# Reshaping a helical minibinder against Cas7/Csd2

The starting design was a 63-residue minibinder that laid its second helix against Cas7/Csd2, a bacterial type I-C CRISPR-associated protein. Every structure here was predicted, and every binding outcome was computed from those structures rather than measured.

Target sequence: MTTIKNRYDFVFLFDVKDGNPNGDPDFDNMPRTDEETNHGLVTDVCIKRKIRNYVQLLKGLKSPYDIFIREGNVLNTIIDGKRAETDKKEEDEKKAVKLGRDEMCNQYFDIRTFGAVMSTSDMKADDDSSEEKAEEGGKGKKSKKKDSKKKIKGLSVVRGPVQLTFARSIDPVDAKSHSLTRCCVTTKDENKNGHTNTIGNKNTVSYGLYRMHGFISATDAAKTRFSEEDKEILFNAIINAFENDHAAARGEMNPRALIVFKHESPLGNARAGQLFDLIQVNKKEGVEFPRSFGDYKVTSKEEIEAVLKNRFPNVTVKELI

Starting binder: SKAKRKARKEYKKKMKKLKKEFYKVMRAAEEDGDYEWLEMIKKAYEEFKELMYQAFLDLMDRL

Co-folded model of the target and the binder:
């Protein structure tokens, strides 16, 4: 269990055929797109969710690979429970908070990897709009005057070493909505009563090759103790993100490339943008409408290595797929 | 169909509760002018929304 000491920048390519990689709940589960250009989008949050789900399956929710943001966890209860424990161990509030943060990082893979917001407030009623109004109008003064022993609520914030971008498709995508209308209602009386059944929508991207960038900070990894083992698990989770997804609407989704730049120095040896620019992903000559990964050309490892040797000798590259 | 309508109602209820909790914290951060904190809270809110939506979609697919 060795904390990483290097900075990493990486590029992940994956594609979708007749599927919905990331539906938007505000737009009837349509695949997310840049409305100006029709490029497909998959949020970093969606990808992190898939990573969390894979680690949960792989490690079984056991420390040090537990998952904090998951169904079934009452997060404020977990945070406040940990704080109560460390308050007993440390009289100084800042030390108790720091000890609690460190213990949460040790237990939870997603906190150690991505970070977490673990501040809490006094929680008496979660769903009462009149209390929200009373807090705005009446409780503000009393809450500020009640300067108790606990000036810090919960465990504060952890900044994680791993950051992901949105995935964006290389070319515009064709997103389609396939409405299935139930036609078993054959009488006017059923329609008059307003009991018309709508089966729902199946929303798909015909084909899209998506590109995501990621960053792993050595200095932030030192703070959470993100290890070499954690890094291997992260990359495996990225590669396997689509294999255990039970949703039938996702279609065929496949990892296509995972290209990792390793910097010798903890602060890095090159700007990430310069490294990412070494990887060109373009339609092959004569392809108007890409339909498969084979319709694209990706810069070879040999081409990348030649540039690194010449311009960035302290950066190495691996292709994990 | 009745199970699906119940699932949608529960999802909407959970999302309403989540929204109220996060907007309370976001409003406080905005009033304090702590915009780095505000941005971190917004990201956490997006993470919880995604968690709940994926769980909802999985449930709907089974029903």
């Amino acid at each position: 269990m060795t904390t990483i000491k290097n900075r990493y920048d990486f590029v992940f390519l994956f594609d979708v055929k007749d599927g919905n990689p990331n539906g938007d709940p505000d737009f009837d589960n349509m695949p997310r797109t840049d409305e100006e250009t029709n490029h497909g989008l998959v949020t970093d949050v969606c990808i992190k969710r898939k990573i969390r789900n894979y680690v949960q399956l792989l490690k079984g929710l056991k420390s040090p690979y537990d998952i904090f943001i998951r169904e079934g966890n009452v997060l404020n209860t977990i945070i406040d429970g940990k704080r109560a424990e460390t308050d007993k161990k440390e009289e100084d509030e800042k030390k108790a908070v720091k000890l609690g943060r460190d213990e949460m990082c040790n237990q939870y893979f997603d906190i150690r990897t991505f970070g977490a917001v673990m501040s809490t407030s006094d929680m008496k009623a979660d769903d009462d709009s009149s209390e929200e109004k009373a807090e705005e109008g009446g409780k503000g003064k009393k809450s500020k005057k009640k300067d108790s022993k606990k000036k810090i609520k919960g465990l504060s914030v952890v900044r994680g070493p791993v950051q992901l971008t949105f995935a964006r498709s290389i070319d515009p995508v064709d997103a389609k909505s396939h409405s299935l209308t139930r036609c078993c209602v054959t009488t006017k009386d059923e329609n008059k009563n307003g009991h018309t059944n709508t089966i729902g929508n199946k929303n798909t991207v015909s084909y899209g090759l998506y590109r995501m960038h990621g960053f792993i900070s050595a200095t932030d990894a030192a703070k959470t103790r993100f290890s070499e083992e954690d890094k291997e698990i992260l990359f495996n989770a990225i590669i396997n993100a689509f294999e255990n997804d039970h949703a039938a609407a996702r279609g065929e989704m496949n990892p296509r490339a995972l290209i990792v730049f390793k910097h010798e120095s903890p602060l890095g040896n090159a700007r990430a943008g310069q490294l990412f620019d070494l990887i060109q992903v373009n339609k092959k000559e004569g392809v108007e409408f890409p339909r498969s990964f084979g319709d694209y050309k990706v810069t070879s490892k040999e081409e990348i290595e030649a540039v690194l040797k010449n311009r960035f000798p302290n950066v190495t590259v691996k292709e994990l797929i | 169909s009745k199970a699906k309508r119940k699932a949608r109602k529960e999802y909407k209820k959970k999302m309403k509760k989540l929204k109220k909790e996060f907007y309370k914290v976001m409003r406080a951060a905005e009033e304090d002018g702590d915009y780095e904190w505000l941005e971190m809270i917004k990201k956490a809110y997006e993470e919880f929304k995604e968690l709940m939506y994926q769980a909802f979609l999985d449930l709907m697919d089974r029903l």

At one end of helix 2, binder W37, M40 and A44 covered a hydrophobic patch around target V117 and V157. In the middle, binder E47, E50 and L51 faced target V45, I69 and the basic residues K48, R49 and R52. Farther along, binder Y53 and Q54 hydrogen-bonded to target N29 and R250, respectively. Each round mutated the best design so far, called the template.

## Round 1: M40->I and E47->Q

Binder M40 rested on target V157, while E47 touched target V45 and I69 and formed salt bridges with K48 and R52. Computed binding for the pair was far weaker, and the start remained the template.

The variant could not be placed reliably. Losing a negative charge beside basic residues is a plausible cause, though the branched isoleucine may also have contributed.

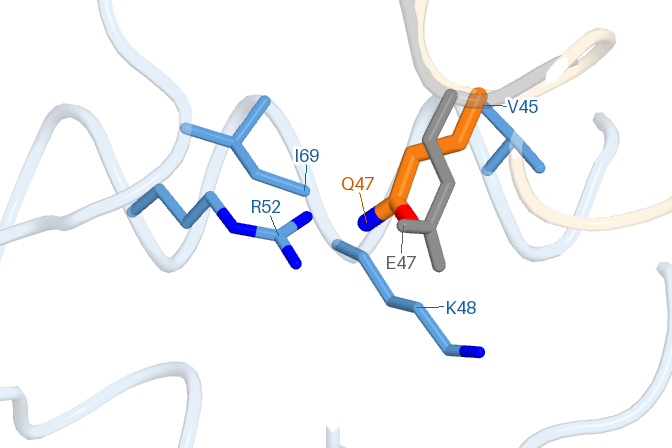
E47->Q laid onto the earlier pose, with the old side chain gray, the new one orange, and target V45, K48, R52 and I69 blue. The close-ups each come from a single predicted structure, whose polar contacts are dashed; the description keeps to bonds found in a majority of the models.

## Round 2: F48->L

Binder F48 leaned against target loop residues I69 and L75. In the prediction, leucine made the binder stickier, and this variant became the template.

L48 kept only the L75 contact, and binder K24 gained a salt bridge to target D126. A smaller hydrophobic side chain may have let the helix settle more comfortably against the loop.

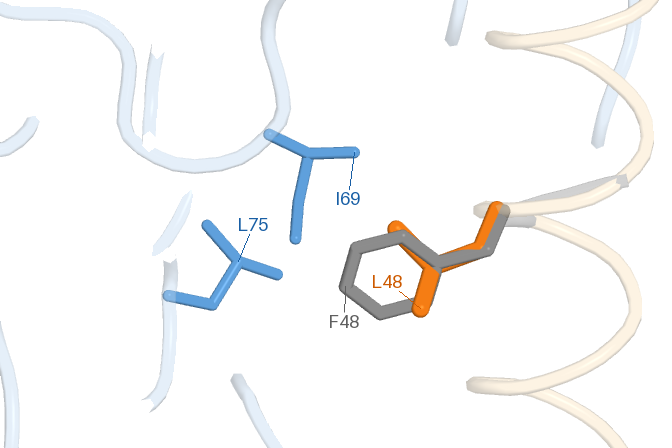
F48->L beside target I69 and L75.

## Round 3: Y53->L

Binder Y53 lay against target P25 and hydrogen-bonded to N29. In the leucine variant, the modelled interaction was weakened, so tyrosine stayed.

L53 only grazed target G23, P25 and N29. Leucine lacks tyrosine's reach, flat ring and hydroxyl, losses that probably outweighed gains elsewhere, including a salt bridge from binder K49 to target D26.

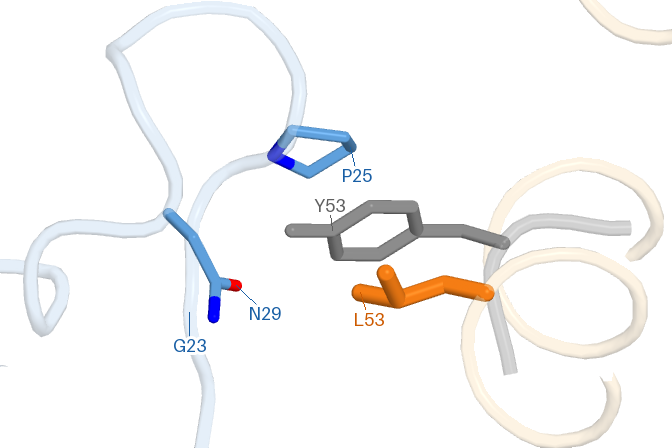
Y53->L with target G23, P25 and N29.

## Round 4: L51->N

Binder L51 nestled among target R49, I69 and R70. Predicted binding fell steeply with asparagine, and the template was kept.

No dependable pose emerged. Leucine likely suited the nonpolar surface of I69 and the arginine stems, where a polar amide would shed water with little in return.

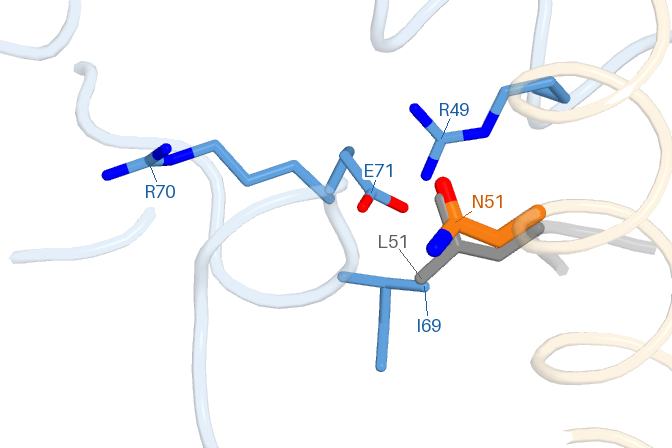
L51->N near target R49, I69, R70 and E71.

## Round 5: E47->G and E50->L

Binder E47 touched target V45 and paired with R52, while binder E50 met target V45, C46 and R49. The computed verdict was severe impairment, and neither mutation was retained.

There was no trustworthy pose to inspect. Both changes removed acids from a basic surface, and glycine can also loosen a helix, so either could have been responsible.

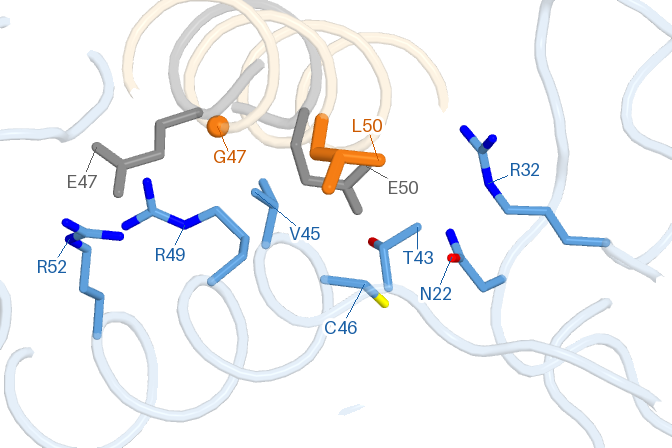
E47->G and E50->L laid onto the earlier pose, among target residues including V45, C46, R49 and R52.

## Round 6: E21->R, K43->H and L51->F

On helix 1, binder E21 contacted target M123. Binder K43 formed a salt bridge with target D44, and L51 sat against target R49, I69 and R70. All told, the variant was predicted to bind more weakly and was set aside.

R21 had no lasting contact, H43 hydrogen-bonded to target D44 and touched V45, and F51 added target E71 to leucine's neighbours. The bridge from binder K24 to target D126 disappeared. The charge reversal or the bulkier phenylalanine may have hurt, but the effects cannot be separated.

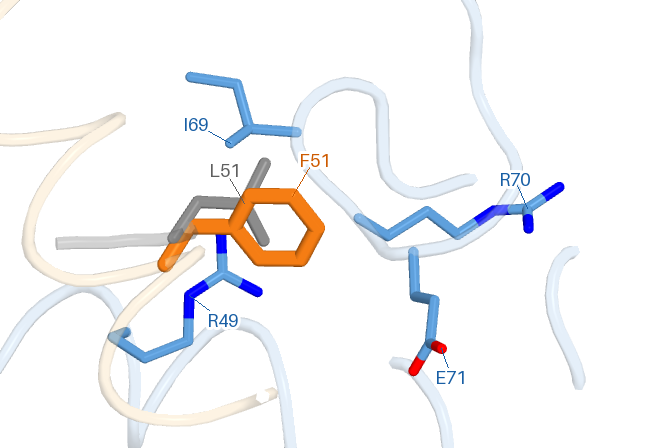
L51->F among target R49, I69, R70 and E71.

## Round 7: Y11->A, E21->F and L57->F

Binder Y11 and L57 brushed target P25 and N29, respectively, and E21 rested against target M123. The calculation gave much weaker binding, leaving the template unchanged.

The variant found no convincing placement. Such modest contacts hardly explain the drop, so the mutations may have disturbed the binder's own fold.

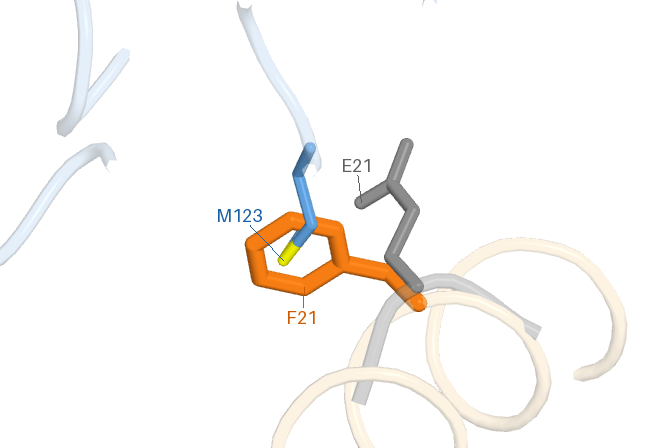
E21->F laid onto the earlier pose beside target M123.

## Round 8: E21->W, E47->M and A55->H

Binder E21 touched target M123, E47 engaged target V45 and R52, and A55 skimmed target E71. Together the mutations rendered the modelled binder far less sticky, and all were dropped.

Its position on the target was uncertain. Methionine cannot form the salt bridge to R52, which fits the earlier losses involving E47, although that residue was again not changed alone.

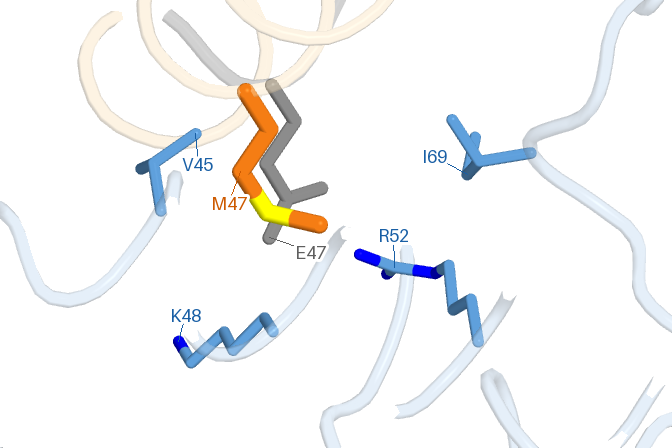
E47->M laid onto the earlier pose with target V45, K48, R52 and I69.

## Round 9: F22->Q

Binder F22, on helix 1, made only glancing contact with target M123. With glutamine, the predicted interaction was greatly weakened, so phenylalanine remained.

No reliable pose resulted, and the interface contacts do not explain why. F22 may help hold the binder's helices together, a job poorly suited to a polar residue.

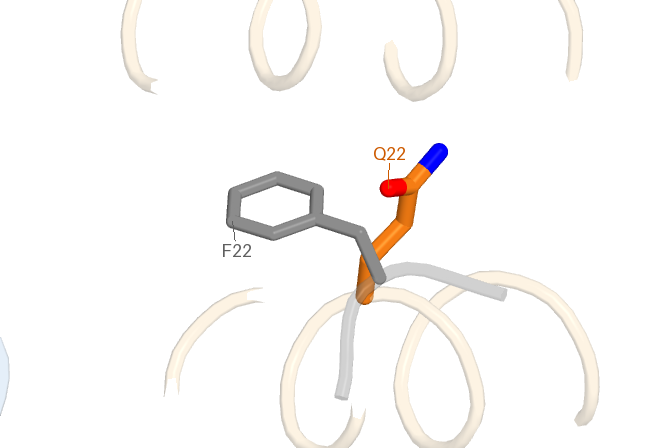
F22->Q, with no target residue close enough to draw.

## Round 10: A29->F and K43->H

Binder A29, on helix 1, had no stable partner on the target, while K43 paired with target D44. Modelled binding moved upward, and both mutations entered the template.

The pose shifted, with F29 reaching target S119 and V157. H43 hydrogen-bonded to target D44 and lay against V45 and K48. Binder M40 and I41 picked up target R159 and V117, respectively, as binder W37 released V117 and S119. Fuller coverage of the hydrophobic patch may have helped, but neither mutation was tested alone.

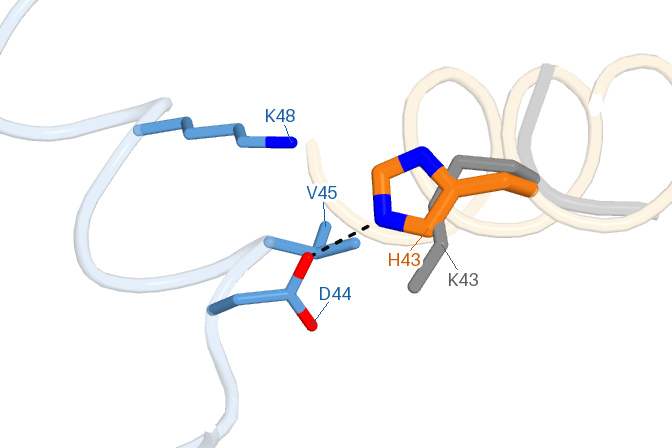
K43->H beside target D44, V45 and K48.

## Round 11: A44->Q

Binder A44 sat against target V117. With glutamine introduced, the predicted verdict was improvement, and the mutation was carried forward.

Q44 kept that contact, reached target I69 and hydrogen-bonded to the V117 backbone. The longer side chain probably filled space between the loops while finding a partner for its amide.

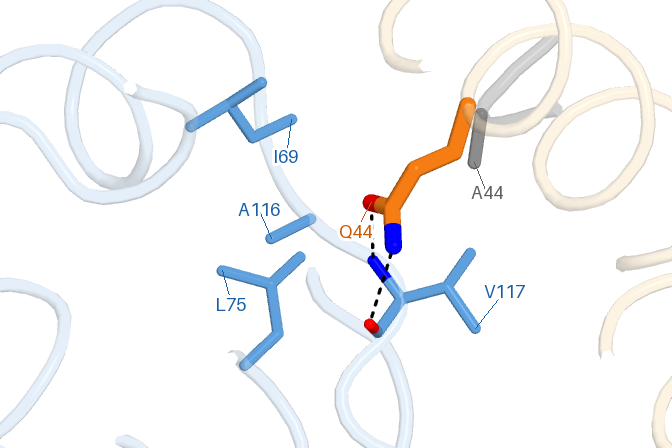
A44->Q with target I69, L75, A116 and V117.

## Round 12: D32->E, L48->V and E50->D

Binder D32 grazed target I152, L48 touched target L75, and E50 lay along target V45, C46 and R49. Overall, the variant was computed to bind more strongly and became the template.

In a shifted pose, E32 had no persistent contact, and V48 only brushed target I69 and L75. D50 stayed against target V45 and formed a salt bridge with R49. The shorter acid may have met the arginine more neatly, though credit belongs to the combination.

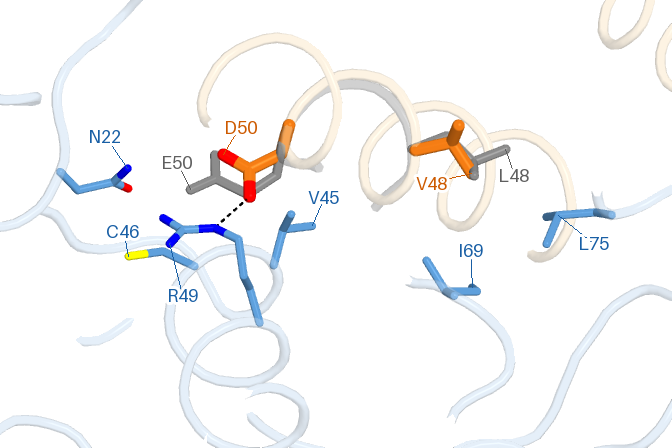
E50->D and L48->V with target residues including V45, R49, I69 and L75.

## Round 13: E31->K and Q54->E

Binder E31 lightly touched target S129 and E131, while Q54 contacted target R49 and hydrogen-bonded to R250. Computed binding was essentially unaltered, so the template stood.

The pose moved, K31 held no steady contact, and E54 formed salt bridges with both target arginines. The cost of pulling a charge out of water, or the accompanying lysine, may have offset those bridges.

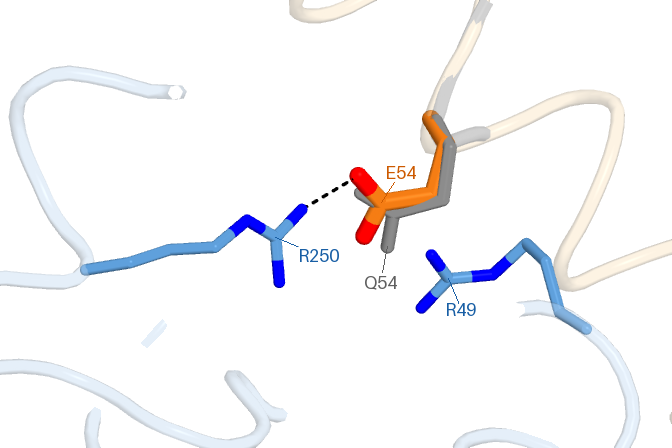
Q54->E with target R49 and R250.

## Round 14: E46->D

Binder E46 scarcely reached target V45. Aspartate left the binder about as sticky as before in the prediction and was not adopted.

D46 remained just as marginal, although the pose shifted and binder V25 met target I152. Side-chain length probably mattered little at this edge.

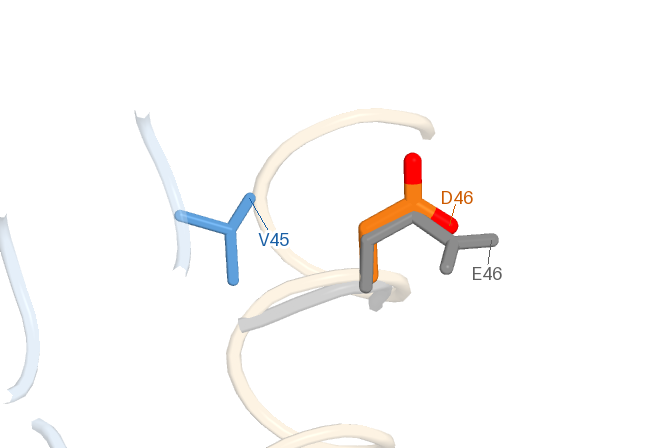
E46->D near target V45.

## What this target wants from a binder

The best design came from round 12 and was predicted to bind far better than the start. It carried A29->F, D32->E, K43->H, A44->Q, F48->V and E50->D, and its interface was modelled with confidence.

Final binder: SKAKRKARKEYKKKMKKLKKEFYKVMRAFEEEGDYEWLEMIKHQYEEVKDLMYQAFLDLMDRL

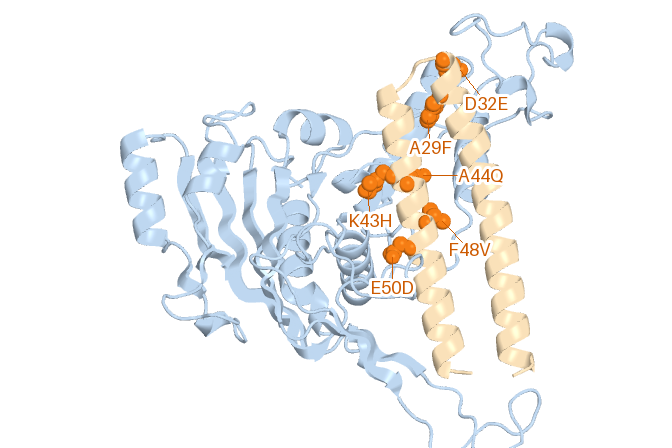
The final complex, with the target pale blue, the binder pale orange and side chains that differ from the start as orange spheres.

The predictions favor a helix that presents acids to the target's basic surface, with binder E47 at target R52 and binder D50 at target R49. Beside them, they favor leucine at binder position 51 against target I69 and R70, and a hydrophobic residue smaller than phenylalanine at 48.

Around that center, the preferred side chains both pack and hydrogen-bond: binder Q44 to the target V117 backbone, Y53 to target N29 and, less certainly, H43 to target D44. Binder F29, W37, M40 and I41 supply nonpolar cover for target V117 and V157.

The predictions argue against polar replacements for binder L51 or F22, trading Y53 for leucine, and combinations that remove E47 or E21. Extra salt bridges at position 54 brought no clear predicted gain, and F22 showed that a residue with little target contact may still be costly to change.